The surface this nanobody covers on L-rhamnose mutarotase from Bacteroidota combines strands bearing aromatic and aliphatic side chains, a helical stretch with an arginine, and a loop that offers backbone hydrogen bonds. Every structure and binding effect described here is a prediction, and none is a measurement.

Target sequence: MKRILQFTIICLTAVISNACQRETVQFDEYVFAIQLVNDPIKIQEYIAHHKTVWPEVEAGFRKAGYTSIRLYRFENYVTMVIKVPRGTDIRKIATNEALNTEKIKAWNKLMATYQQGLPGAGTWVAMDKLYEFQNPK

Starting nanobody: QVQLVESGGGLVQPGGSLRLSCAASRSISSFLLVGWYRQAPGKERESVASHIRDKPPEYADSVKGRFTISRDNAKNTVYLQMNSLKPEDTAVYYCTTGNPIFPGESWGQGTQVTVSS

Computed backbone of the complex, before any changes:
Amino acid sequence: MKRILQFTIICLTAVISNACQRETVQFDEYVFAIQLVNDPIKIQEYIAHHKTVWPEVEAGFRKAGYTSIRLYRFENYVTMVIKVPRGTDIRKIATNEALNTEKIKAWNKLMATYQQGLPGAGTWVAMDKLYEFQNPK
Amino acid sequence: QVQLVESGGGLVQPGGSLRLSCAASRSISSFLLVGWYRQAPGKERESVASHIRDKPPEYADSVKGRFTISRDNAKNTVYLQMNSLKPEDTAVYYCTTGNPIFPGESWGQGTQVTVSS
């Protein structure tokens, strides 16, 4: 009797929580831009490296809690779109041990050989959101 | 690539003040985060003071009211004013002017702060 009632209450609570979370489960989005060294050979090497990203790098992304990371390219311009769960404390990502392994440091050093940064910045530049259309549905 | 050079550390008595500087080789106005972190021996690196673009500065509870982060974009320099220093503030202080979401690229070499009698 009590076990059946307790199980029923737990299930109803879970259903209500899921419905509420569906309305509040969202992502924080960050967008960055960079220029690659404008050398066709280096650009093709950069592209090739991203066809098979080192497993240790992707493991670090998963442990750090990234929802997704996407790169887009036109010529030597690259944009990165990062999504994290809503409310992620981005200050803690910089000190996350999963993102400061020797393999990830080596990957970042390798990537730096292909990147020249935007004029004046020397690295990835955070982009401001200029516009957003949201369909209310 | 951005190079960061911290300076202004040193030995200071409890209750004293220090002003840390972090000079960047490139523009800091385009970064999402500018901030100061510290690491004491045997402890993990922790955020001390940070400024995320378009938001007020934030501080660790242990330093609120004593430390102030500021920046001078024209000089590409980030500052940390540290007042009323305590022995617990002893650590290596690092600045970052990078992307905390895409980690690891923009740490300085650090500057030692030692607070003791």

Numbering runs sequentially along each chain and follows no antibody scheme. At the start, the binder's CDR3 reaches the hydrophobic patch around target F32, Y66 and I82, CDR1 follows the target loop from G120 to A126, and CDR2 meets target R91 and D128. Each candidate makes its swaps on the template, meaning the best design so far.

Problem: What's the predicted binding outcome of S50R/P100K?

Solution: A large reduction. In the template, CDR2's S50 hydrogen-bonds to target R91, and CDR3's P100 grazes target I90, I93 and A94. The candidate cannot be placed reliably, so its contacts are unknown. Positive charges beside an arginine and a nonpolar surface are both plausible liabilities.

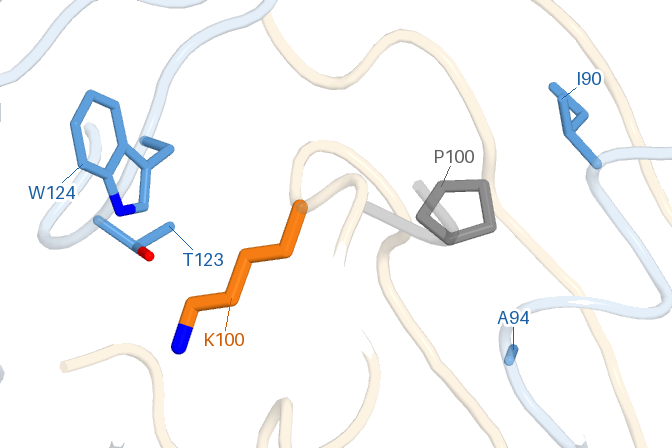
P100K laid onto the earlier pose near target I90, A94, T123 and W124, with the old side chain gray, the new one orange and target residues blue. Only one of the repeated predictions is pictured each time, with dashes for its possible hydrogen bonds; some don't hold up in repeat predictions, and the text doesn't count them.

Problem: Would P100I/I101P make the binder better?

Solution: Probably, yes. The pose shifts, and CDR3's I100 now lies against target Y30, F32, Y66 and I82. Binder P101 keeps the backbone hydrogen bond to target Y66 and reaches F61, I69 and M80, while binder F102 gains target V57, F61 and I104. Fuller hydrophobic coverage seems to outweigh the loss of binder Y37's bond to target R91. The pair is carried forward.

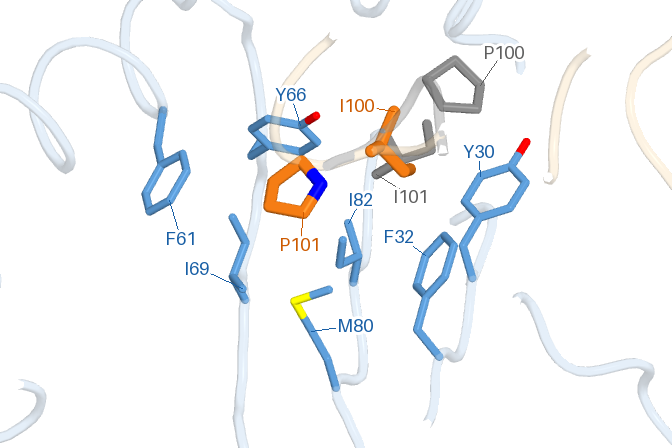
P100I/I101P among target Y30, F32, F61, Y66, I69, M80 and I82.

Problem: Is S27N/F31N expected to bind better or worse than the template?

Solution: Neither, it's about the same. In CDR1, S27 only brushes target G120, and N27 adds just a faint touch on target A121. Binder F31 skims target A126, whereas N31 has no lasting partner. Both side chains appear peripheral, and the template stays.

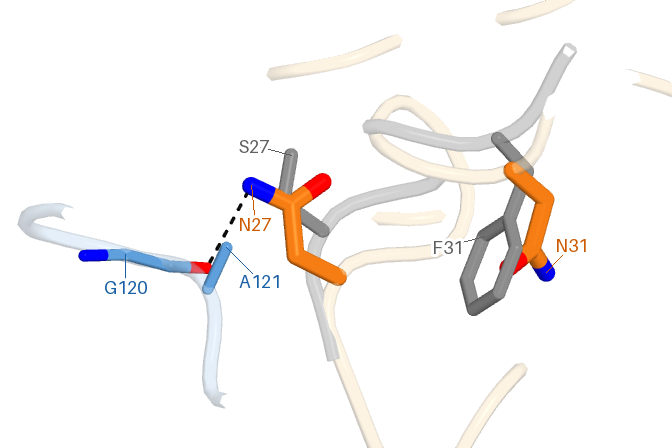
S27N/F31N beside target G120 and A121.

Problem: What's the modelled outcome of I52Q/P101M?

Solution: A reduction. In CDR2, Q52 keeps target I90 and trades contact with R91 for a hydrogen bond to Y30. Binder M101 touches target F32, M80 and I82 but gives up proline's contacts with F61, Y66 and I69, and the Y66 bond passes to binder I100. A flexible chain may fit less snugly than the ring, though neither swap is tested alone.

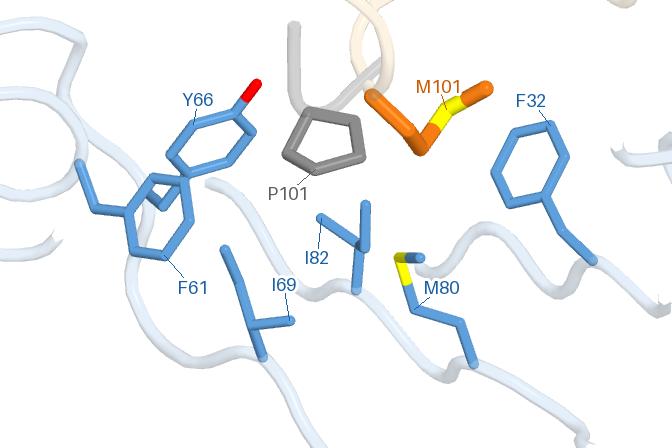
P101M with target F32, F61, Y66, I69, M80 and I82.

Problem: Would R53K/P103Y make the binder better?

Solution: Yes, the prediction improves. CDR2's K53 preserves the salt bridge to target D128 and the bond to the A126 backbone, and now also rests against D128. In CDR3, proline's contacts with target A94 and L99 give way to tyrosine's spread over T95, N96, L99 and N100. Either change could contribute, and both enter the template.

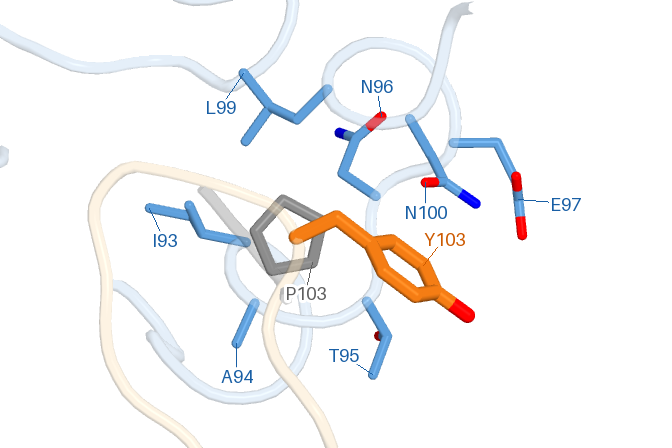
P103Y along target I93 to E97, L99 and N100.

Problem: Suppose you might order P101Q/F102P. Does it bind better or worse than the template?

Solution: Worse; predicted binding drops. The pose shifts, with CDR3's Q101 moving to target F32 and W124, and binder P102 taking over target F61, I69 and M80. Binder S27 and K53 lose their hydrogen bonds to the target loop. A polar glutamine plausibly suits the hydrophobic patch poorly, but removing the neighbouring phenylalanine may matter too.

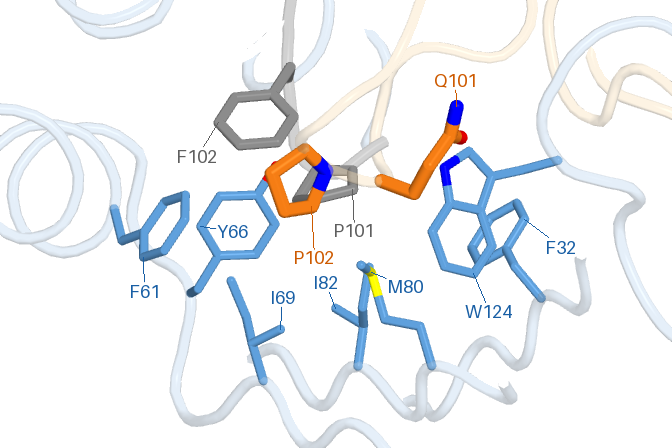
P101Q/F102P with target F32, F61, Y66, I69, M80, I82 and W124.

Problem: What's the computed binding outcome of L33I/F102D?

Solution: A large reduction. CDR1's I33 retains leucine's partners, target I90 and R91. CDR3's F102 sits among target V57, F61, I104, W107 and N108, whereas aspartate only hydrogen-bonds to target T123. Binder P101 also loses target F61. The likelier culprit is the aspartate, since burying a charge in largely nonpolar surroundings is costly.

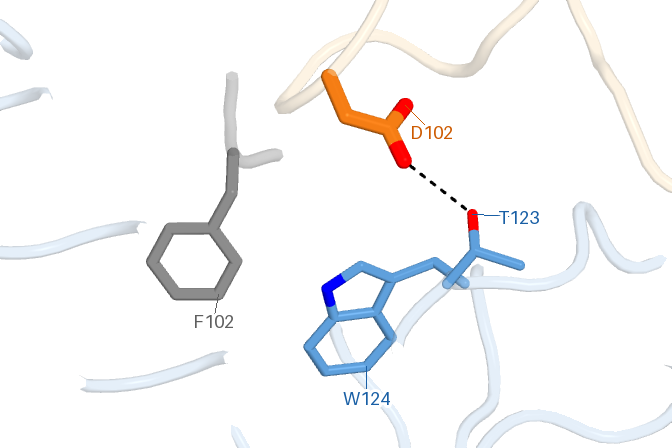
F102D near target T123 and W124, with the old binder laid onto the new pose.

Problem: Would L33W make the binder better?

Solution: Probably, yes. This CDR1 tryptophan keeps target I90 and R91 and extends to A94. Target R91 also gains a hydrogen bond from binder Y37 and a salt bridge from binder E105. The swap stands alone, so it earns the credit, perhaps because the broad ring fills space along the helix. W33 joins the template.

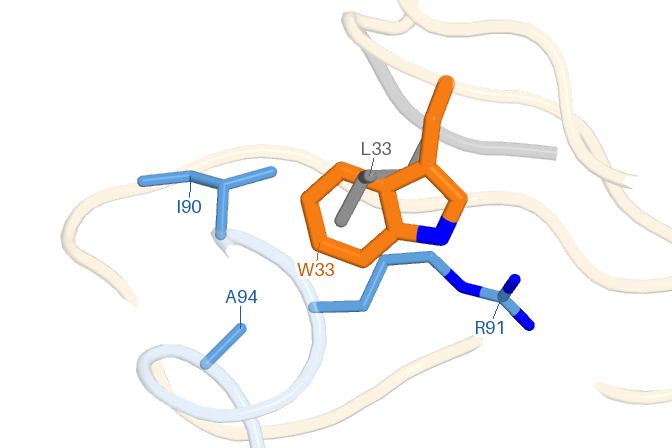
L33W against target I90, R91 and A94.

Problem: Is F31L predicted to bind better or worse than the template?

Solution: Neither, it's about the same. Phenylalanine and leucine at this CDR1 position both merely graze target A126, so there is apparently little to gain or lose. F31 stays.

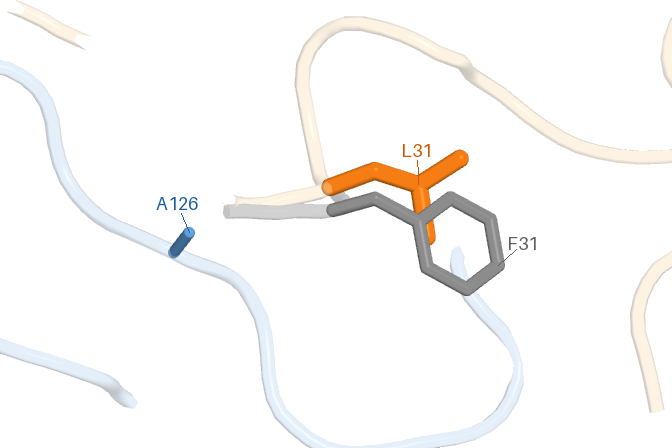
F31L beside target A126.

Problem: What's the expected binding outcome of E105L?

Solution: No meaningful shift. CDR3 exchanges its salt bridge to target R91 for leucine's contact with target T95, and binder N99 loses its bond to the target W124 backbone. The salt bridge seems dispensable, or the new contact offsets it. The template keeps E105.

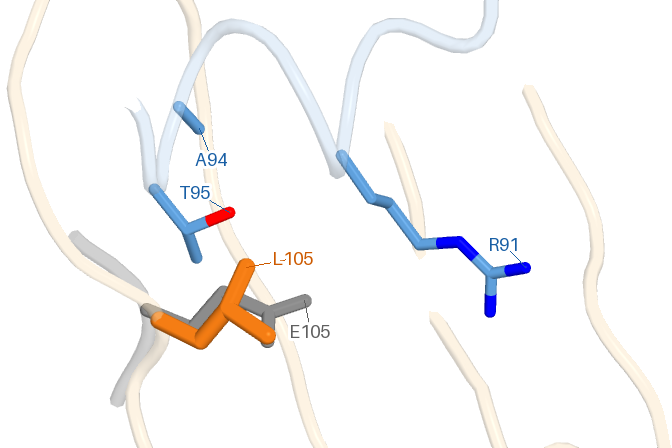
E105L with target R91, A94 and T95.

Problem: Would R26Y/P101W make the binder better?

Solution: Probably not; it looks worse. CDR1's Y26 lies on target A121 and G122 without arginine's hydrogen bond. CDR3's W101 keeps target F61 and M80 and adds W124, but loses I69, I82 and the bond to Y66. Tryptophan may be too bulky for proline's niche, although the two effects are not separated.

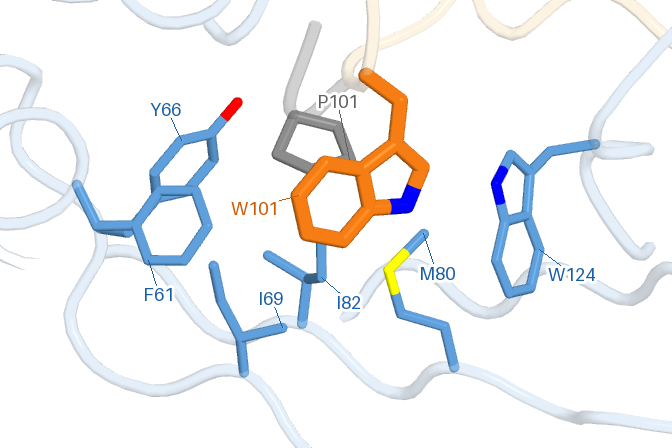
P101W among target F61, Y66, I69, M80, I82 and W124.

Problem: If you order L32M, should you expect better or worse binding than the template's?

Solution: Neither; expect much the same. In CDR1, methionine retains target Y30 and F32 while exchanging I90 for A126. Either hydrophobic chain seems adequate against the aromatic pair, even with binder E105's salt bridge lost. L32 remains.

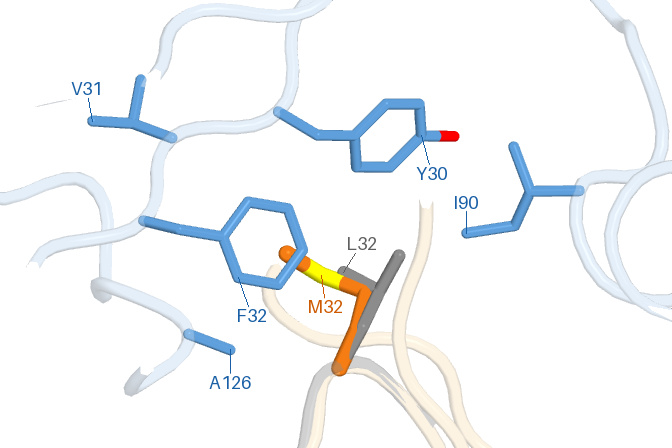
L32M with target Y30, V31, F32, I90 and A126.

Problem: What's the predicted binding outcome of K55L/N99V?

Solution: A reduction. CDR2's K55 forms a salt bridge with target D28, while leucine only skims target Y30. CDR3's N99 touches target F32 and bonds to the W124 backbone, while valine simply rests on target T123 and W124. Neither new side chain can make the old polar link, which may explain the drop.

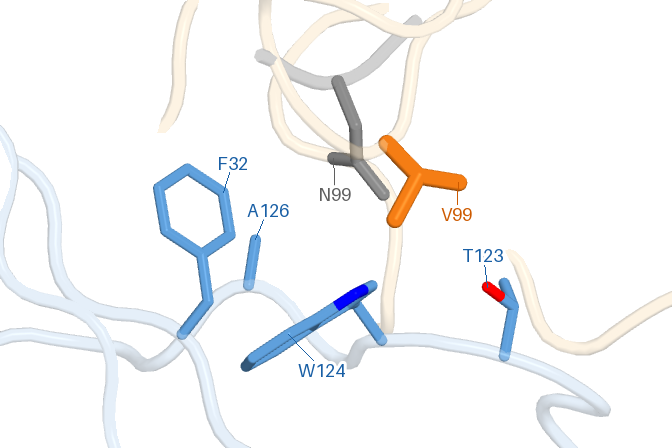
N99V near target F32, T123, W124 and A126.

Problem: Would G104S make the binder better?

Solution: Probably not; it looks unchanged. CDR3's glycine shares a backbone hydrogen bond with target A94, which serine hardly contacts. Nearby adjustments may compensate: binder I100 gains target A94, and binder F102 moves from target W124 to F61 and I104. G104 is retained.

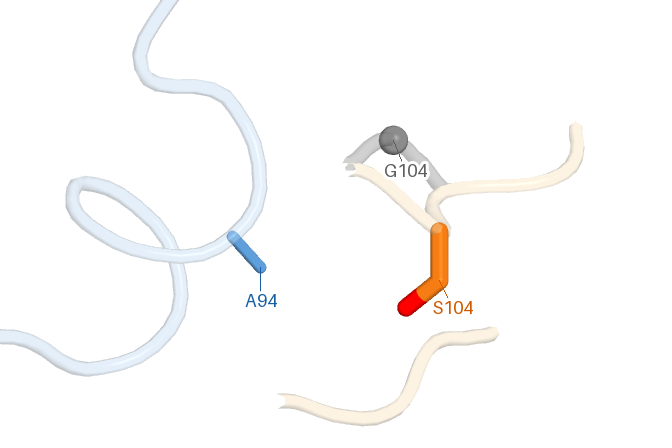
G104S beside target A94.

Problem: Is Y103G modelled to bind better or worse than the template?

Solution: Neither, it's about the same. CDR3's tyrosine covers target T95, N96, E97, L99 and N100 and hydrogen-bonds to E97, while glycine just brushes target A94. Binder I100 and F102 pick up contacts, but these do not clearly explain why so large a loss is tolerated. Y103 stays.

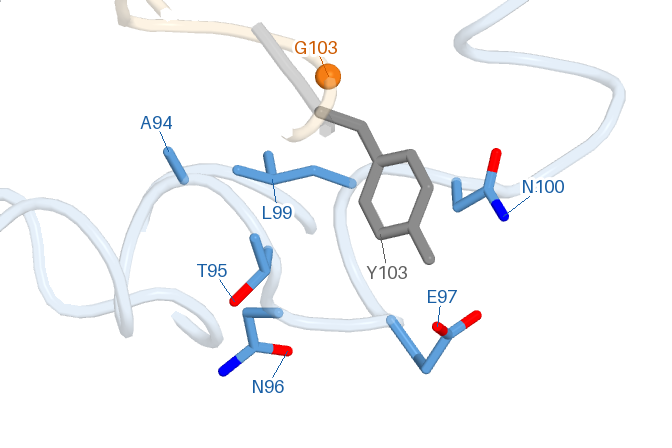
Y103G along target A94 to E97, L99 and N100.

Problem: What's the computed outcome of S30D/Y103W?

Solution: A reduction. CDR1's D30 preserves serine's contact with target V125 and backbone bond to A126. CDR3's W103 finds no stable partner, binder W33 loses target I90, and binder Y37 loses target R91. Since glycine is tolerated at 103, losing tyrosine's contacts is an insufficient explanation; tryptophan's bulk or aspartate's charge may disturb the fit.

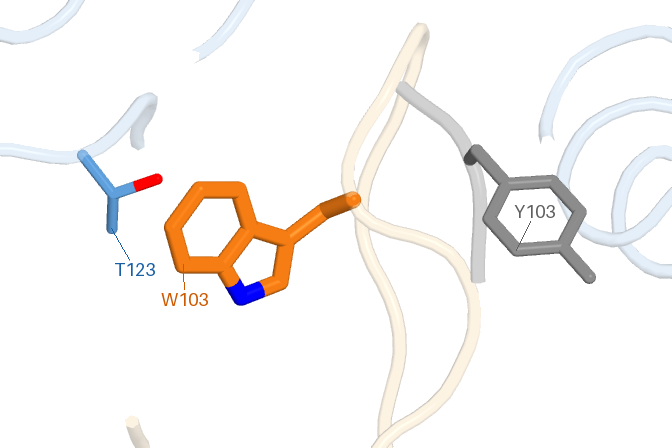
Y103W near target T123, with the old binder laid onto the new pose.

Problem: Would E105Y make the binder better?

Solution: Probably not; the prediction worsens. Like leucine at this CDR3 position, tyrosine exchanges the salt bridge to target R91 for contact with T95, so that exchange alone cannot explain it. The larger ring may unsettle other contacts, since binder W33 loses target I90 and binder R26 loses its bond to target A121.

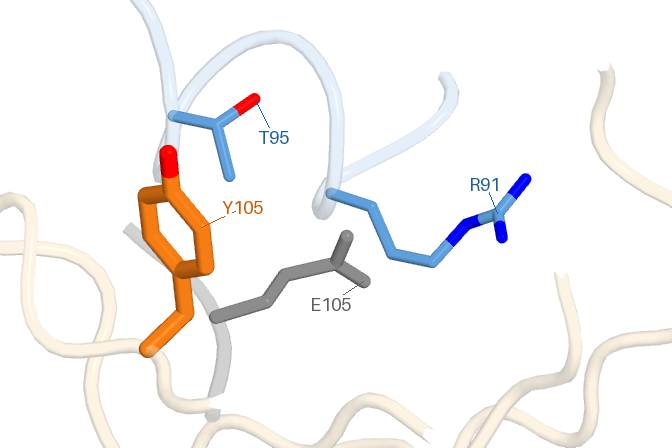
E105Y with target R91 and T95.

Problem: Is R26L expected to bind better or worse than the template?

Solution: Neither, it's about level. In CDR1, arginine's bond to the target A121 backbone gives way to leucine's contact with target G122. Binder P101 also loses its bond to target Y66, suggesting that neither bond is essential. R26 stays.

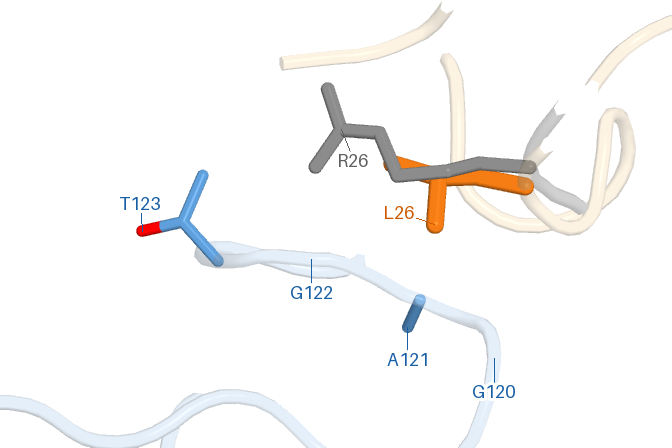
R26L along target G120, A121, G122 and T123.

The best design overall carries L33W/R53K/P100I/I101P/P103Y. It is predicted to bind far better than the start, with a confidently modelled interface.

Final sequence: QVQLVESGGGLVQPGGSLRLSCAASRSISSFLWVGWYRQAPGKERESVASHIKDKPPEYADSVKGRFTISRDNAKNTVYLQMNSLKPEDTAVYYCTTGNIPFYGESWGQGTQVTVSS

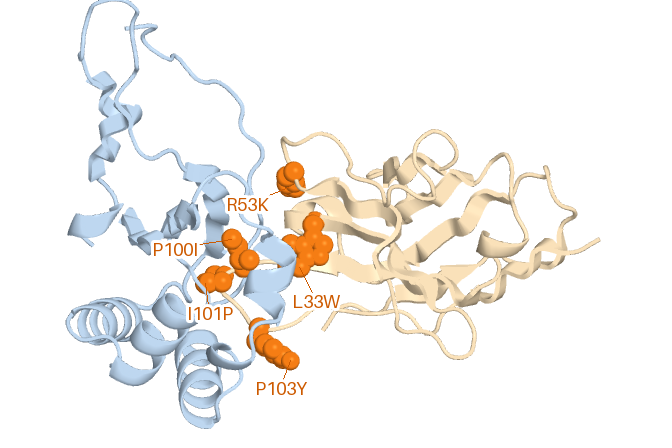
The final complex, with the target pale blue, the binder pale orange and side chains that differ from the start as orange spheres.

What, then, does this target want? The predictions favor compact hydrophobic residues in CDR3, with I100 and P101 together covering target Y30, F32, F61, Y66, I69, M80 and I82, and phenylalanine kept at binder 102. They also favor tryptophan at binder 33 against target I90, R91 and A94, the only gain traced to a single swap.

Around that core, the favored design has a hydrophobic residue at binder 32, lysines at 53 and 55 facing target D128 and D28, and binder N99 bonding to the target loop. Binder positions 26, 27, 31 and 104 tolerate the swaps tried, while 103 accepts tyrosine or glycine and 105 glutamate or leucine.

The predictions disfavor tyrosine at binder 105. On the evidence of paired swaps, they also discourage positive charges at binder 50 and 100, larger or polar replacements for P101, aspartate or proline at 102, S30D with Y103W, and making both 55 and 99 nonpolar.